The target is ATP synthase subunit delta from Selenomonadaceae.

Target sequence: MLNLQLAKKYAVAMFELAQEENKLVEYGKQLEEIRQLFAAKPELKAFMGNPQIQPKAKKELLNKIFGSDIEKSVHNFMLLLVDKRRITIIEEIVGEYQALSNEVLNIAVAHVTTAVALKEKQQKALTAKLEAITGKHIQLRTHIDKSIIGGVVVKIGDKLIDGSVTSKIKSLEKQLMAN

Starting minibinder sequence: SEEEEEVEEEMEVELYDPNGNVIARVRVRIFKGRIDIEIEVIPSDDGLSVDELTALAIPTAAPLAAILYYVANQ

Co-folded model of the target and the binder:
Amino acid sequence: MLNLQLAKKYAVAMFELAQEENKLVEYGKQLEEIRQLFAAKPELKAFMGNPQIQPKAKKELLNKIFGSDIEKSVHNFMLLLVDKRRITIIEEIVGEYQALSNEVLNIAVAHVTTAVALKEKQQKALTAKLEAITGKHIQLRTHIDKSIIGGVVVKIGDKLIDGSVTSKIKSLEKQLMAN
Amino acid sequence: SEEEEEVEEEMEVELYDPNGNVIARVRVRIFKGRIDIEIEVIPSDDGLSVDELTALAIPTAAPLAAILYYVANQ
């Protein structure tokens, strides 16, 4: 796949540094913010990928965007990616970092599809139930599909969670709304 | 000038040919309410024309302006 092998190599290096510094979560949070910005601003990717622009200008723009609050190791990693001409695969690099980080932290991402948006209280109850079922810390990713007729579809990893989970979720929802 | 408007963000970027020669300079300045984009092309005897150099600079100028505008307004 495109630059996936290359992205893994950079992600492993950053992940190992983050583990050595005991900042796995802190660096992951900042890297995720960086990923989201590049995804939201294709202009940034276009600028960073232009071979006629020297690394100095690319680094200057990154400094203007991310400012003073980014961790030194994350900042230096970004500059290294500019120098190596790999900044344009930052989204893939962060994805691989988060996969490594989630495995160590016993985190599972749960993709939840519903016909209508879940309210905050419902999301917290679903998270708690899925944590009880899986023994992992759950991060919800919610999606709306108005074509489903009631119910909740939950996917963790490559598995779909069946209707027995749906029934337990609905039972929790009733309990919370009664009180 | 005594009537200088305050610049909220600015950046100048030089574009280079494969031989390391500067072929254009793009300067973007963000003011409250407007964006100034200045493109200076540097033609040579055996190089690209003014029109060709201008065309090369636009793909830098537009993204730079968009991102600096974002920076100025965050």
């Amino acid at each position: 796949m495109l630059n996936l092998q290359l992205a893994k190599k950079y992600a492993v290096a950053m992940f190992e540094l983050a583990q050595e510094e005991n900042k796995l979560v802190e660096y992951g949070k900042q890297l995720e913010e960086i990923r989201q910005l590049f995804a939201a601003k294709p202009e940034l990717k276009a600028f960073m990928g232009n071979p006629q622009i020297q690394p100095k200008a690319k680094k200057e723009l990154l400094n203007k965007i991310f400012g003073s609050d980014i961790e030194k190791s994350v900042h230096n990693f970004m500059l290294l990616l500019v120098d190596k001409r790999r900044i344009t695969i930052i989204e893939e690099i962060v994805g691989e970092y988060q996969a490594l980080s989630n495995e160590v932290l016993n985190i599972a991402v749960a993709h939840v599809t519903t016909a209508v948006a879940l309210k905050e209280k419902q999301q917290k109850a679903l998270t708690a139930k899925l944590e009880a079922i899986t023994g992992k810390h759950i991060q919800l990713r919610t999606h709306i599909d108005k074509s489903i007729i009631g119910g909740v579809v939950v996917k963790i990893g490559d598995k779909l969670i069946d209707g027995s989970v749906t029934s337990k979720i609905k039972s929790l929802e009733k309990q919370l709304m009664a009180n | 000038s005594e009537e200088e408007e305050e610049v909220e963000e600015e950046m100048e970027v030089e574009l280079y040919d494969p031989n390391g020669n500067v072929i254009a300079r793009v300067r973007v300045r963000i003011f409250k309410g407007r964006i100034d984009i200045e493109i200076e092309v540097i033609p040579s005897d055996d190089g690209l024309s003014v029109d060709e150099l201008t065309a090369l600079a636009i793909p830098t100028a537009a993204p730079l302006a968009a991102i600096l505008y974002y920076v100025a307004n965050q």

All structures and binding effects described here were predicted by computer, not measured.

The first variant, p.Glu10Gly + p.Ile58Ala + p.Pro63Asn, greatly improved predicted binding and became the working design. On the binder's first strand, Gly10 kept the backbone hydrogen bond to target Lys64. In the binder's helix, position 58 had no stable contact before or after, and Asn63 lay against target Glu43 as proline had. Nearby, binder Leu64 reached target Leu61, while binder Thr60 and Ile67 lost touch with target Ile53 and Lys41, respectively. Removing a proline may have relaxed the helix, but no single mutation could be credited.

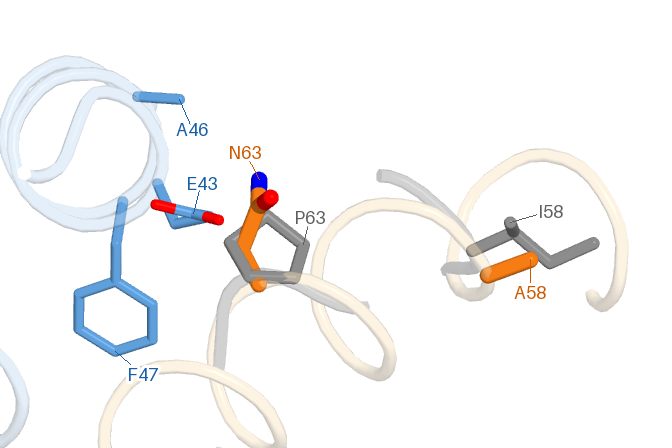
Close-up of p.Pro63Asn and p.Ile58Ala near target Glu43, Ala46 and Phe47, with old side chains gray, new ones orange and target residues blue. Here and below, any dashes link polar atoms that lie close in one sampled model; a bond that most other predictions lack is treated as absent in the text.

With p.Leu64Ala, predicted binding was essentially unchanged, and the working design kept its leucine. The smaller helix residue still met target Phe47 but no longer reached Leu61. Binder Leu68 picked up contacts with target Leu61 and Lys64, while binder Met11 and Leu15 lost those with target Lys64 and Gln52, respectively. The neighboring leucine may have compensated for the missing bulk.

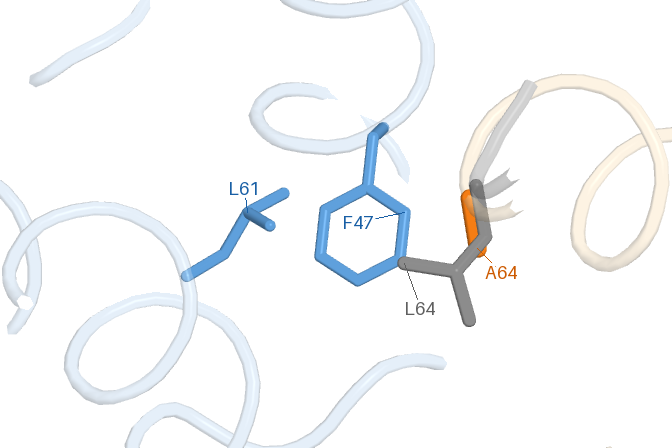
Close-up of p.Leu64Ala with target Phe47 and Leu61.

The variant p.Asn63Leu ranked lower than the working design. Leucine retained the contact with target Glu43 and added one with Ala46, but binder Thr60 separated from target Phe47, and binder Leu64 from target Leu61. A greasy side chain beside a glutamate may have been a poorer match than an amide, and the added contact came with looser packing elsewhere along the helix.

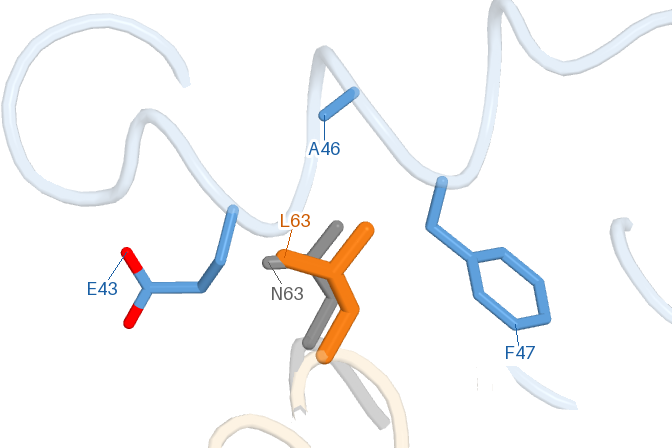
Close-up of p.Asn63Leu with target Glu43, Ala46 and Phe47.

Predicted binding fell sharply with p.Tyr16Pro, and the binder could no longer be placed reliably on the target. Tyr16, on the first strand, had rested against target Gln54 and formed a backbone-to-backbone hydrogen bond with Gln52. Proline has no amide hydrogen to donate and fits poorly into strands, so it probably disrupted this pairing as well as removing the aromatic ring.

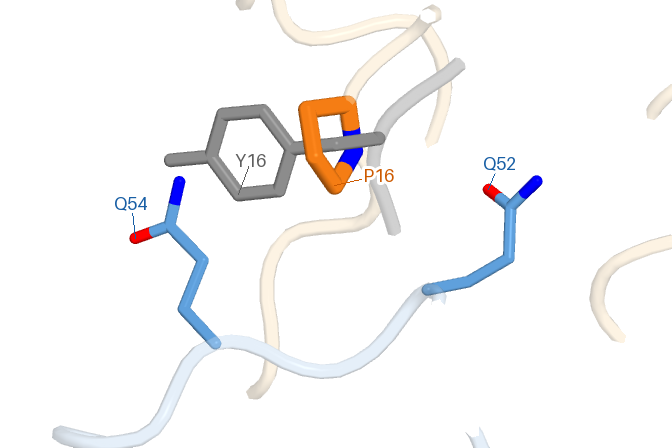
Close-up of p.Tyr16Pro with target Gln52 and Gln54.

The mutation p.Ile67Phe ranked far lower, giving no dependable model of the complex. From the binder's helix, Ile67 had nestled among target Glu43, Leu44, Phe47, Leu61 and Ile65. Phenylalanine is also hydrophobic, but its rigid ring was probably too large for a site that isoleucine already filled well.

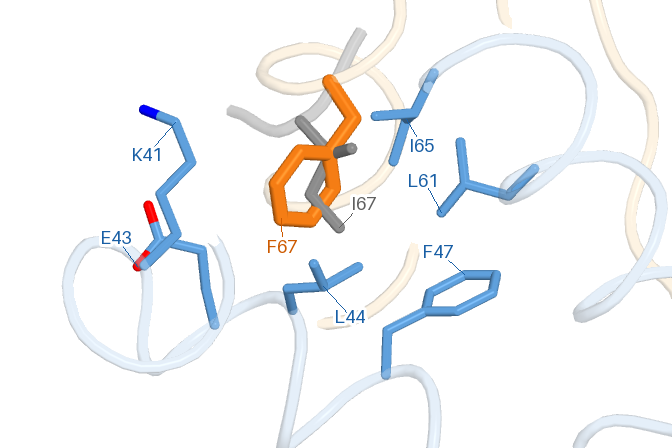
Close-up of p.Ile67Phe with target Lys41, Glu43, Leu44, Phe47, Leu61 and Ile65.

Combining p.Gly10Glu + p.Tyr16Arg + p.Val71Leu strongly reduced predicted binding and left the binder's placement uncertain. Previously, binder Gly10 had bonded through its backbone to target Lys64, Tyr16 had engaged target Gln52 and Gln54, and Val71 had sat against target Lys64 and Ile65. Losing the ring at 16 or crowding the helix at 71 could have been responsible, but the effects could not be separated.

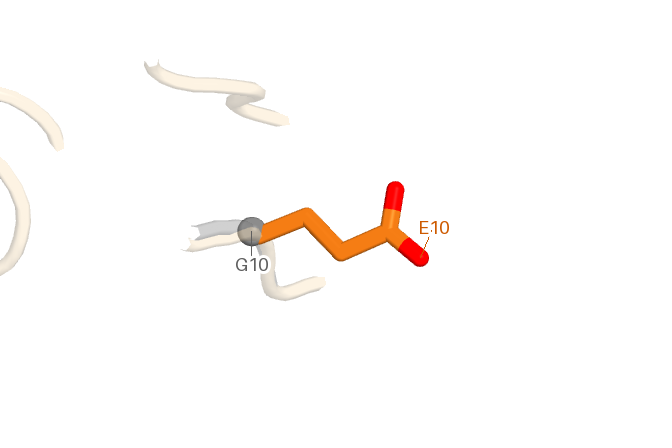
Close-up of p.Gly10Glu, with the variant overlaid on the earlier design's pose and no target residue near enough to draw.

For p.Val13Trp, the outcome was a much lower ranking. Tryptophan on the strand touched the same target residues as valine had: Phe47, Ile53 and Ala57. Around it, however, binder Met11 gained a contact with target Phe47, and binder Thr60 shifted from Phe47 to Ile53 and lost its hydrogen bond to target Asn50. Binder Val71 also parted from target Lys64. The bulky indole seems to have pushed the helix out of position.

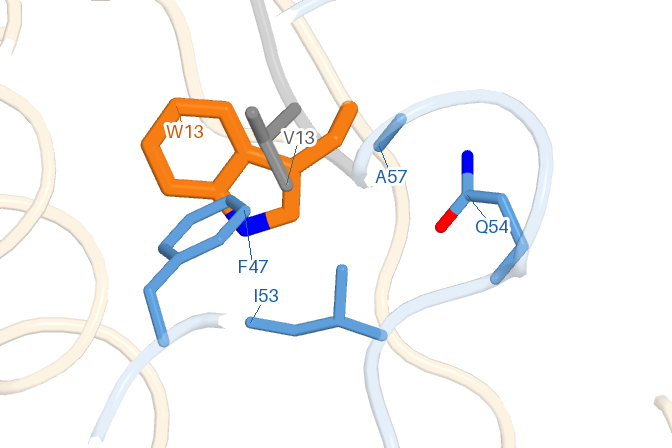
Close-up of p.Val13Trp with target Phe47, Ile53, Gln54 and Ala57.

Introducing p.Ala66Arg improved predicted binding, and this variant became the working design. Both alanine and arginine lay against target Glu43 from the binder's helix, and no new contact appeared. A long, positively charged side chain beside an acidic one plausibly added electrostatic attraction, although the model showed no salt bridge.

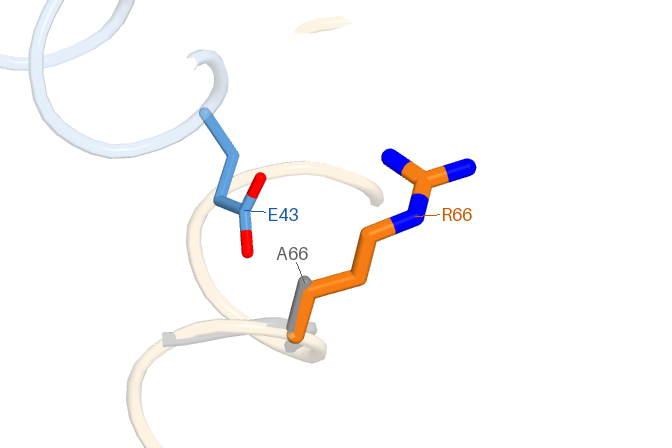
Close-up of p.Ala66Arg with target Glu43.

The variant p.Ile67Asn ranked lower than this new working design. Asparagine formed a hydrogen bond to the backbone of target Glu43 and still touched Glu43, Leu44 and Leu61, but it lost Phe47 and Ile65. Binder Thr60 and Leu64 also lost their respective contacts with target Phe47 and Leu61. The new bond apparently did not repay the cost of putting a polar group in a largely hydrophobic site.

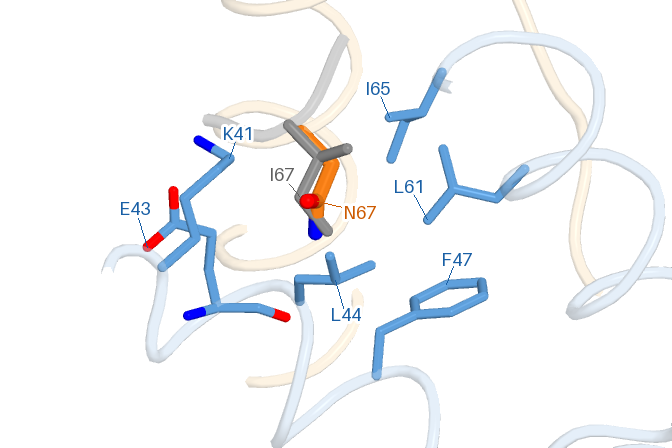
Close-up of p.Ile67Asn with target Lys41, Glu43, Leu44, Phe47, Leu61 and Ile65.

On its own, p.Gly10Glu left predicted binding about the same, so Gly10 stayed. The hydrogen bond to target Lys64 persisted, as expected for a bond made by the backbone. This suggested that the first variant's gain came from position 58, position 63 or both, and that the loss with p.Gly10Glu + p.Tyr16Arg + p.Val71Leu involved position 16, position 71 or both.

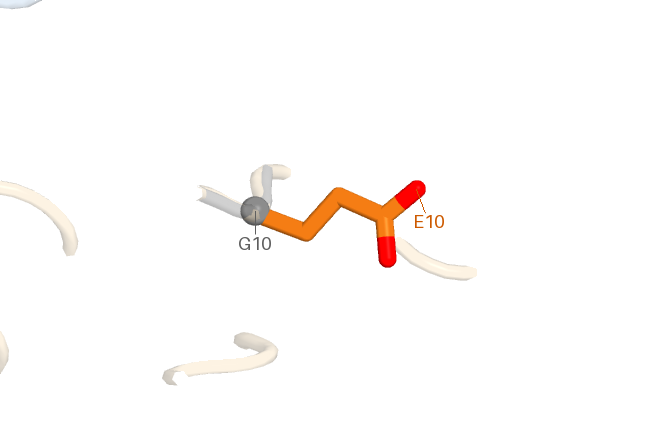
Close-up of p.Gly10Glu, with no target residue within drawing range.

Predicted binding was reduced by p.Glu9Ala + p.Leu15Ala + p.Tyr16Phe, all on the first strand. Ala9 gave up the salt bridge to target Lys64, and Ala15 only grazed target Gln52 and Ile53, which leucine had packed against. Phe16 preserved both the backbone bond to target Gln52 and the contact with Gln54. The two truncations were therefore the likelier causes, though neither was tested alone.

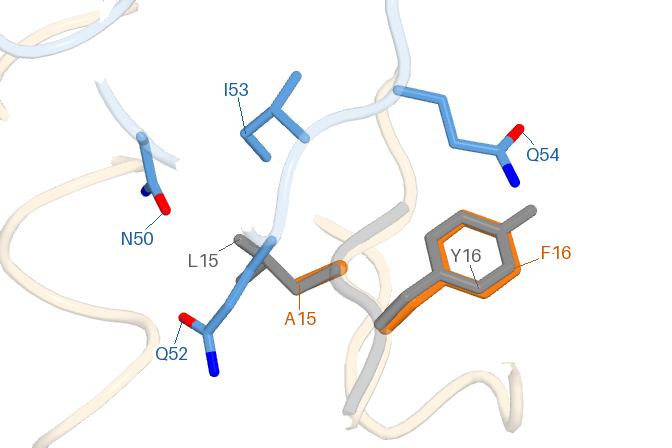
Close-up of p.Tyr16Phe and p.Leu15Ala with target Asn50, Gln52, Ile53 and Gln54.

The combination p.Glu9Tyr + p.Leu15Ser + p.Asn63Leu ranked far lower and yielded no trustworthy binding arrangement. It removed the charge that paired with target Lys64, the hydrophobic side chain over target Gln52 and Ile53, and the amide beside target Glu43. Leu63 alone had caused a smaller drop in the earlier working design, so the strand mutations probably added to the damage.

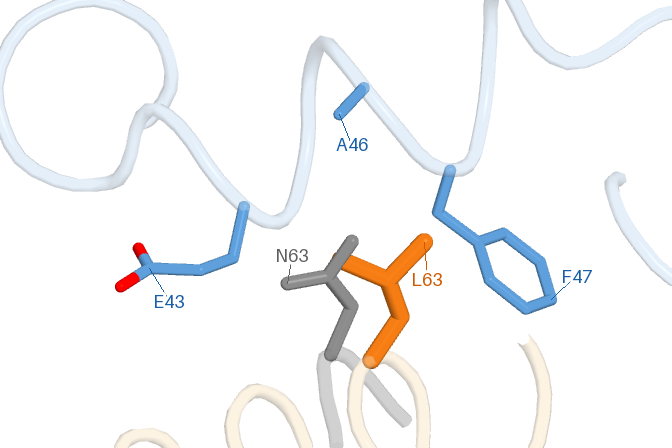
Close-up of p.Asn63Leu with target Glu43, Ala46 and Phe47.

A large reduction in predicted binding followed p.Met11Ile + p.Leu15Arg + p.Tyr70Phe, and the model could not settle on a complex. Binder Met11 had stretched across target Ala57, Glu60, Leu61 and Lys64, a reach that the shorter, branched isoleucine might not match. Arginine put a charge where binder Leu15 had covered target Gln52 and Ile53, and phenylalanine removed the hydroxyl from binder Tyr70, beside target Leu37 and Lys41. Any of these could have contributed.

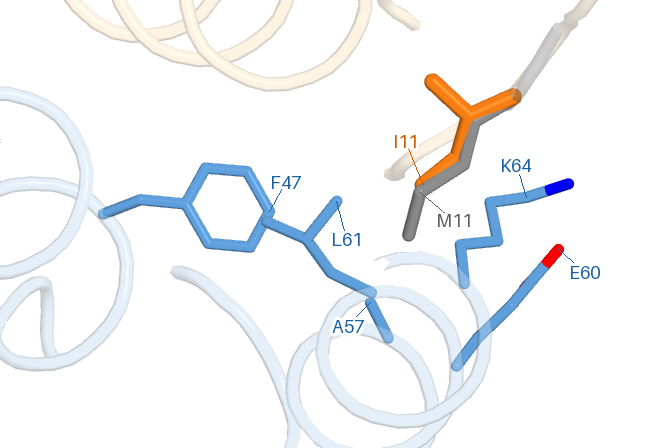
Close-up of p.Met11Ile with target Phe47, Ala57, Glu60, Leu61 and Lys64, the variant overlaid on the earlier design's pose.

With p.Leu68Lys, the binder ranked much lower and had no reliable placement. Leu68, in the helix, had only brushed target Leu61 and Lys64, so lost contacts hardly explained the size of the effect. Lysine may have brought a charge too close to these hydrophobic and basic residues, or disturbed the binder's own core.

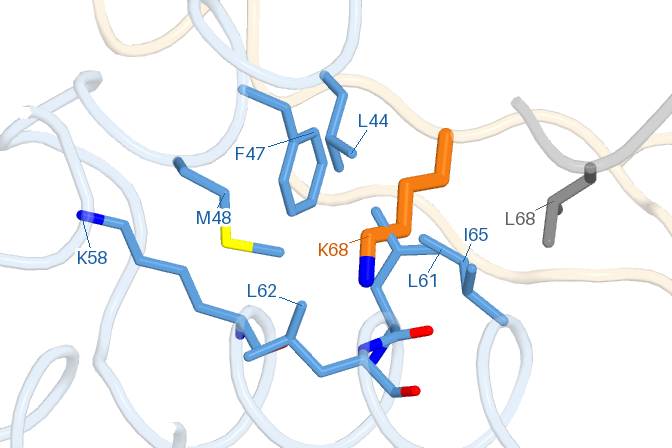
Close-up of p.Leu68Lys with target Leu44, Phe47, Met48, Lys58, Leu61, Leu62 and Ile65, the variant overlaid on the earlier design's pose.

The mutation p.Leu64Arg severely reduced predicted binding, leaving the structure of the complex unresolved. Binder Leu64 had lain against target Phe47 and Leu61. Since alanine had been tolerated here, the problem was probably the burial of a long, charged side chain against nonpolar ones, more than the loss of leucine itself.

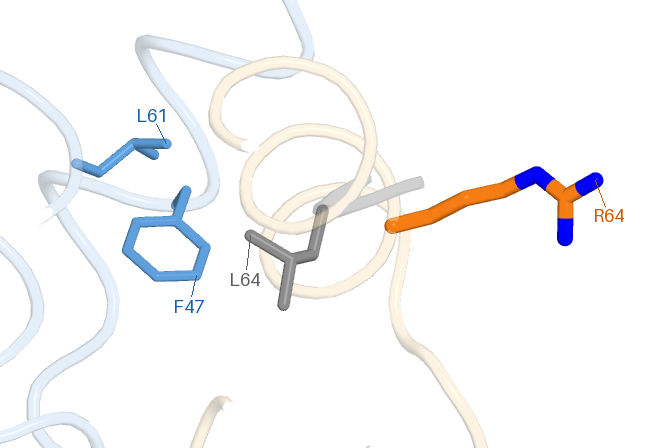
Close-up of p.Leu64Arg with target Phe47 and Leu61, the variant overlaid on the earlier design's pose.

Exchanging one basic residue for another in p.Arg66Lys left predicted binding effectively unchanged, and arginine was retained. Lysine kept the contact with target Glu43, although binder Leu15 lost its contact with target Ile53. The similar ranking was consistent with this position benefiting from a long, positive side chain of either kind.

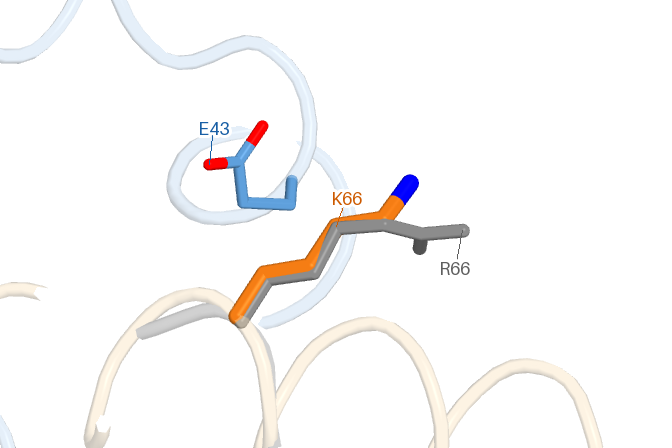
Close-up of p.Arg66Lys with target Glu43.

The best design overall carried p.Glu10Gly + p.Ile58Ala + p.Pro63Asn + p.Ala66Arg. It ranked far higher than the starting minibinder, and its interface was predicted with confidence.

Final sequence: SEEEEEVEEGMEVELYDPNGNVIARVRVRIFKGRIDIEIEVIPSDDGLSVDELTALAAPTAANLARILYYVANQ

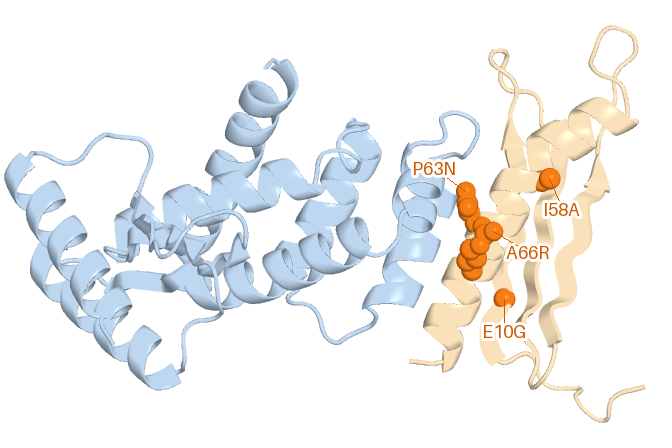
The whole final complex, with the target pale blue, the binder pale orange and side chains that differ from the start shown as orange spheres.

The predictions favored a binder that covered the target's hydrophobic patch, around Leu44, Phe47, Ile53, Ala57, Leu61 and Ile65, with nonpolar side chains of moderate size. Binder Val13 and Ile67 fitted this patch, whereas large aromatics at either position, or asparagine at 67, ranked lower. Binder position 64 accepted leucine or alanine, but positive charges at 64 and 68 were strongly disfavored. Binder Met11, Leu15, Tyr70 and Val71 completed the packing, though they were changed only in combinations, all of which ranked lower.

Around that patch, the predictions favored keeping the polar links: binder Glu9 and the backbone of position 10 to target Lys64, binder Thr60 to target Asn50, and the backbone of position 16 to target Gln52. Position 10 accepted glycine or glutamate, while position 16 appeared to suit an aromatic residue and disfavored proline. Beside target Glu43, the preferred binder residues were polar or basic: asparagine over leucine at 63, and arginine or lysine at 66.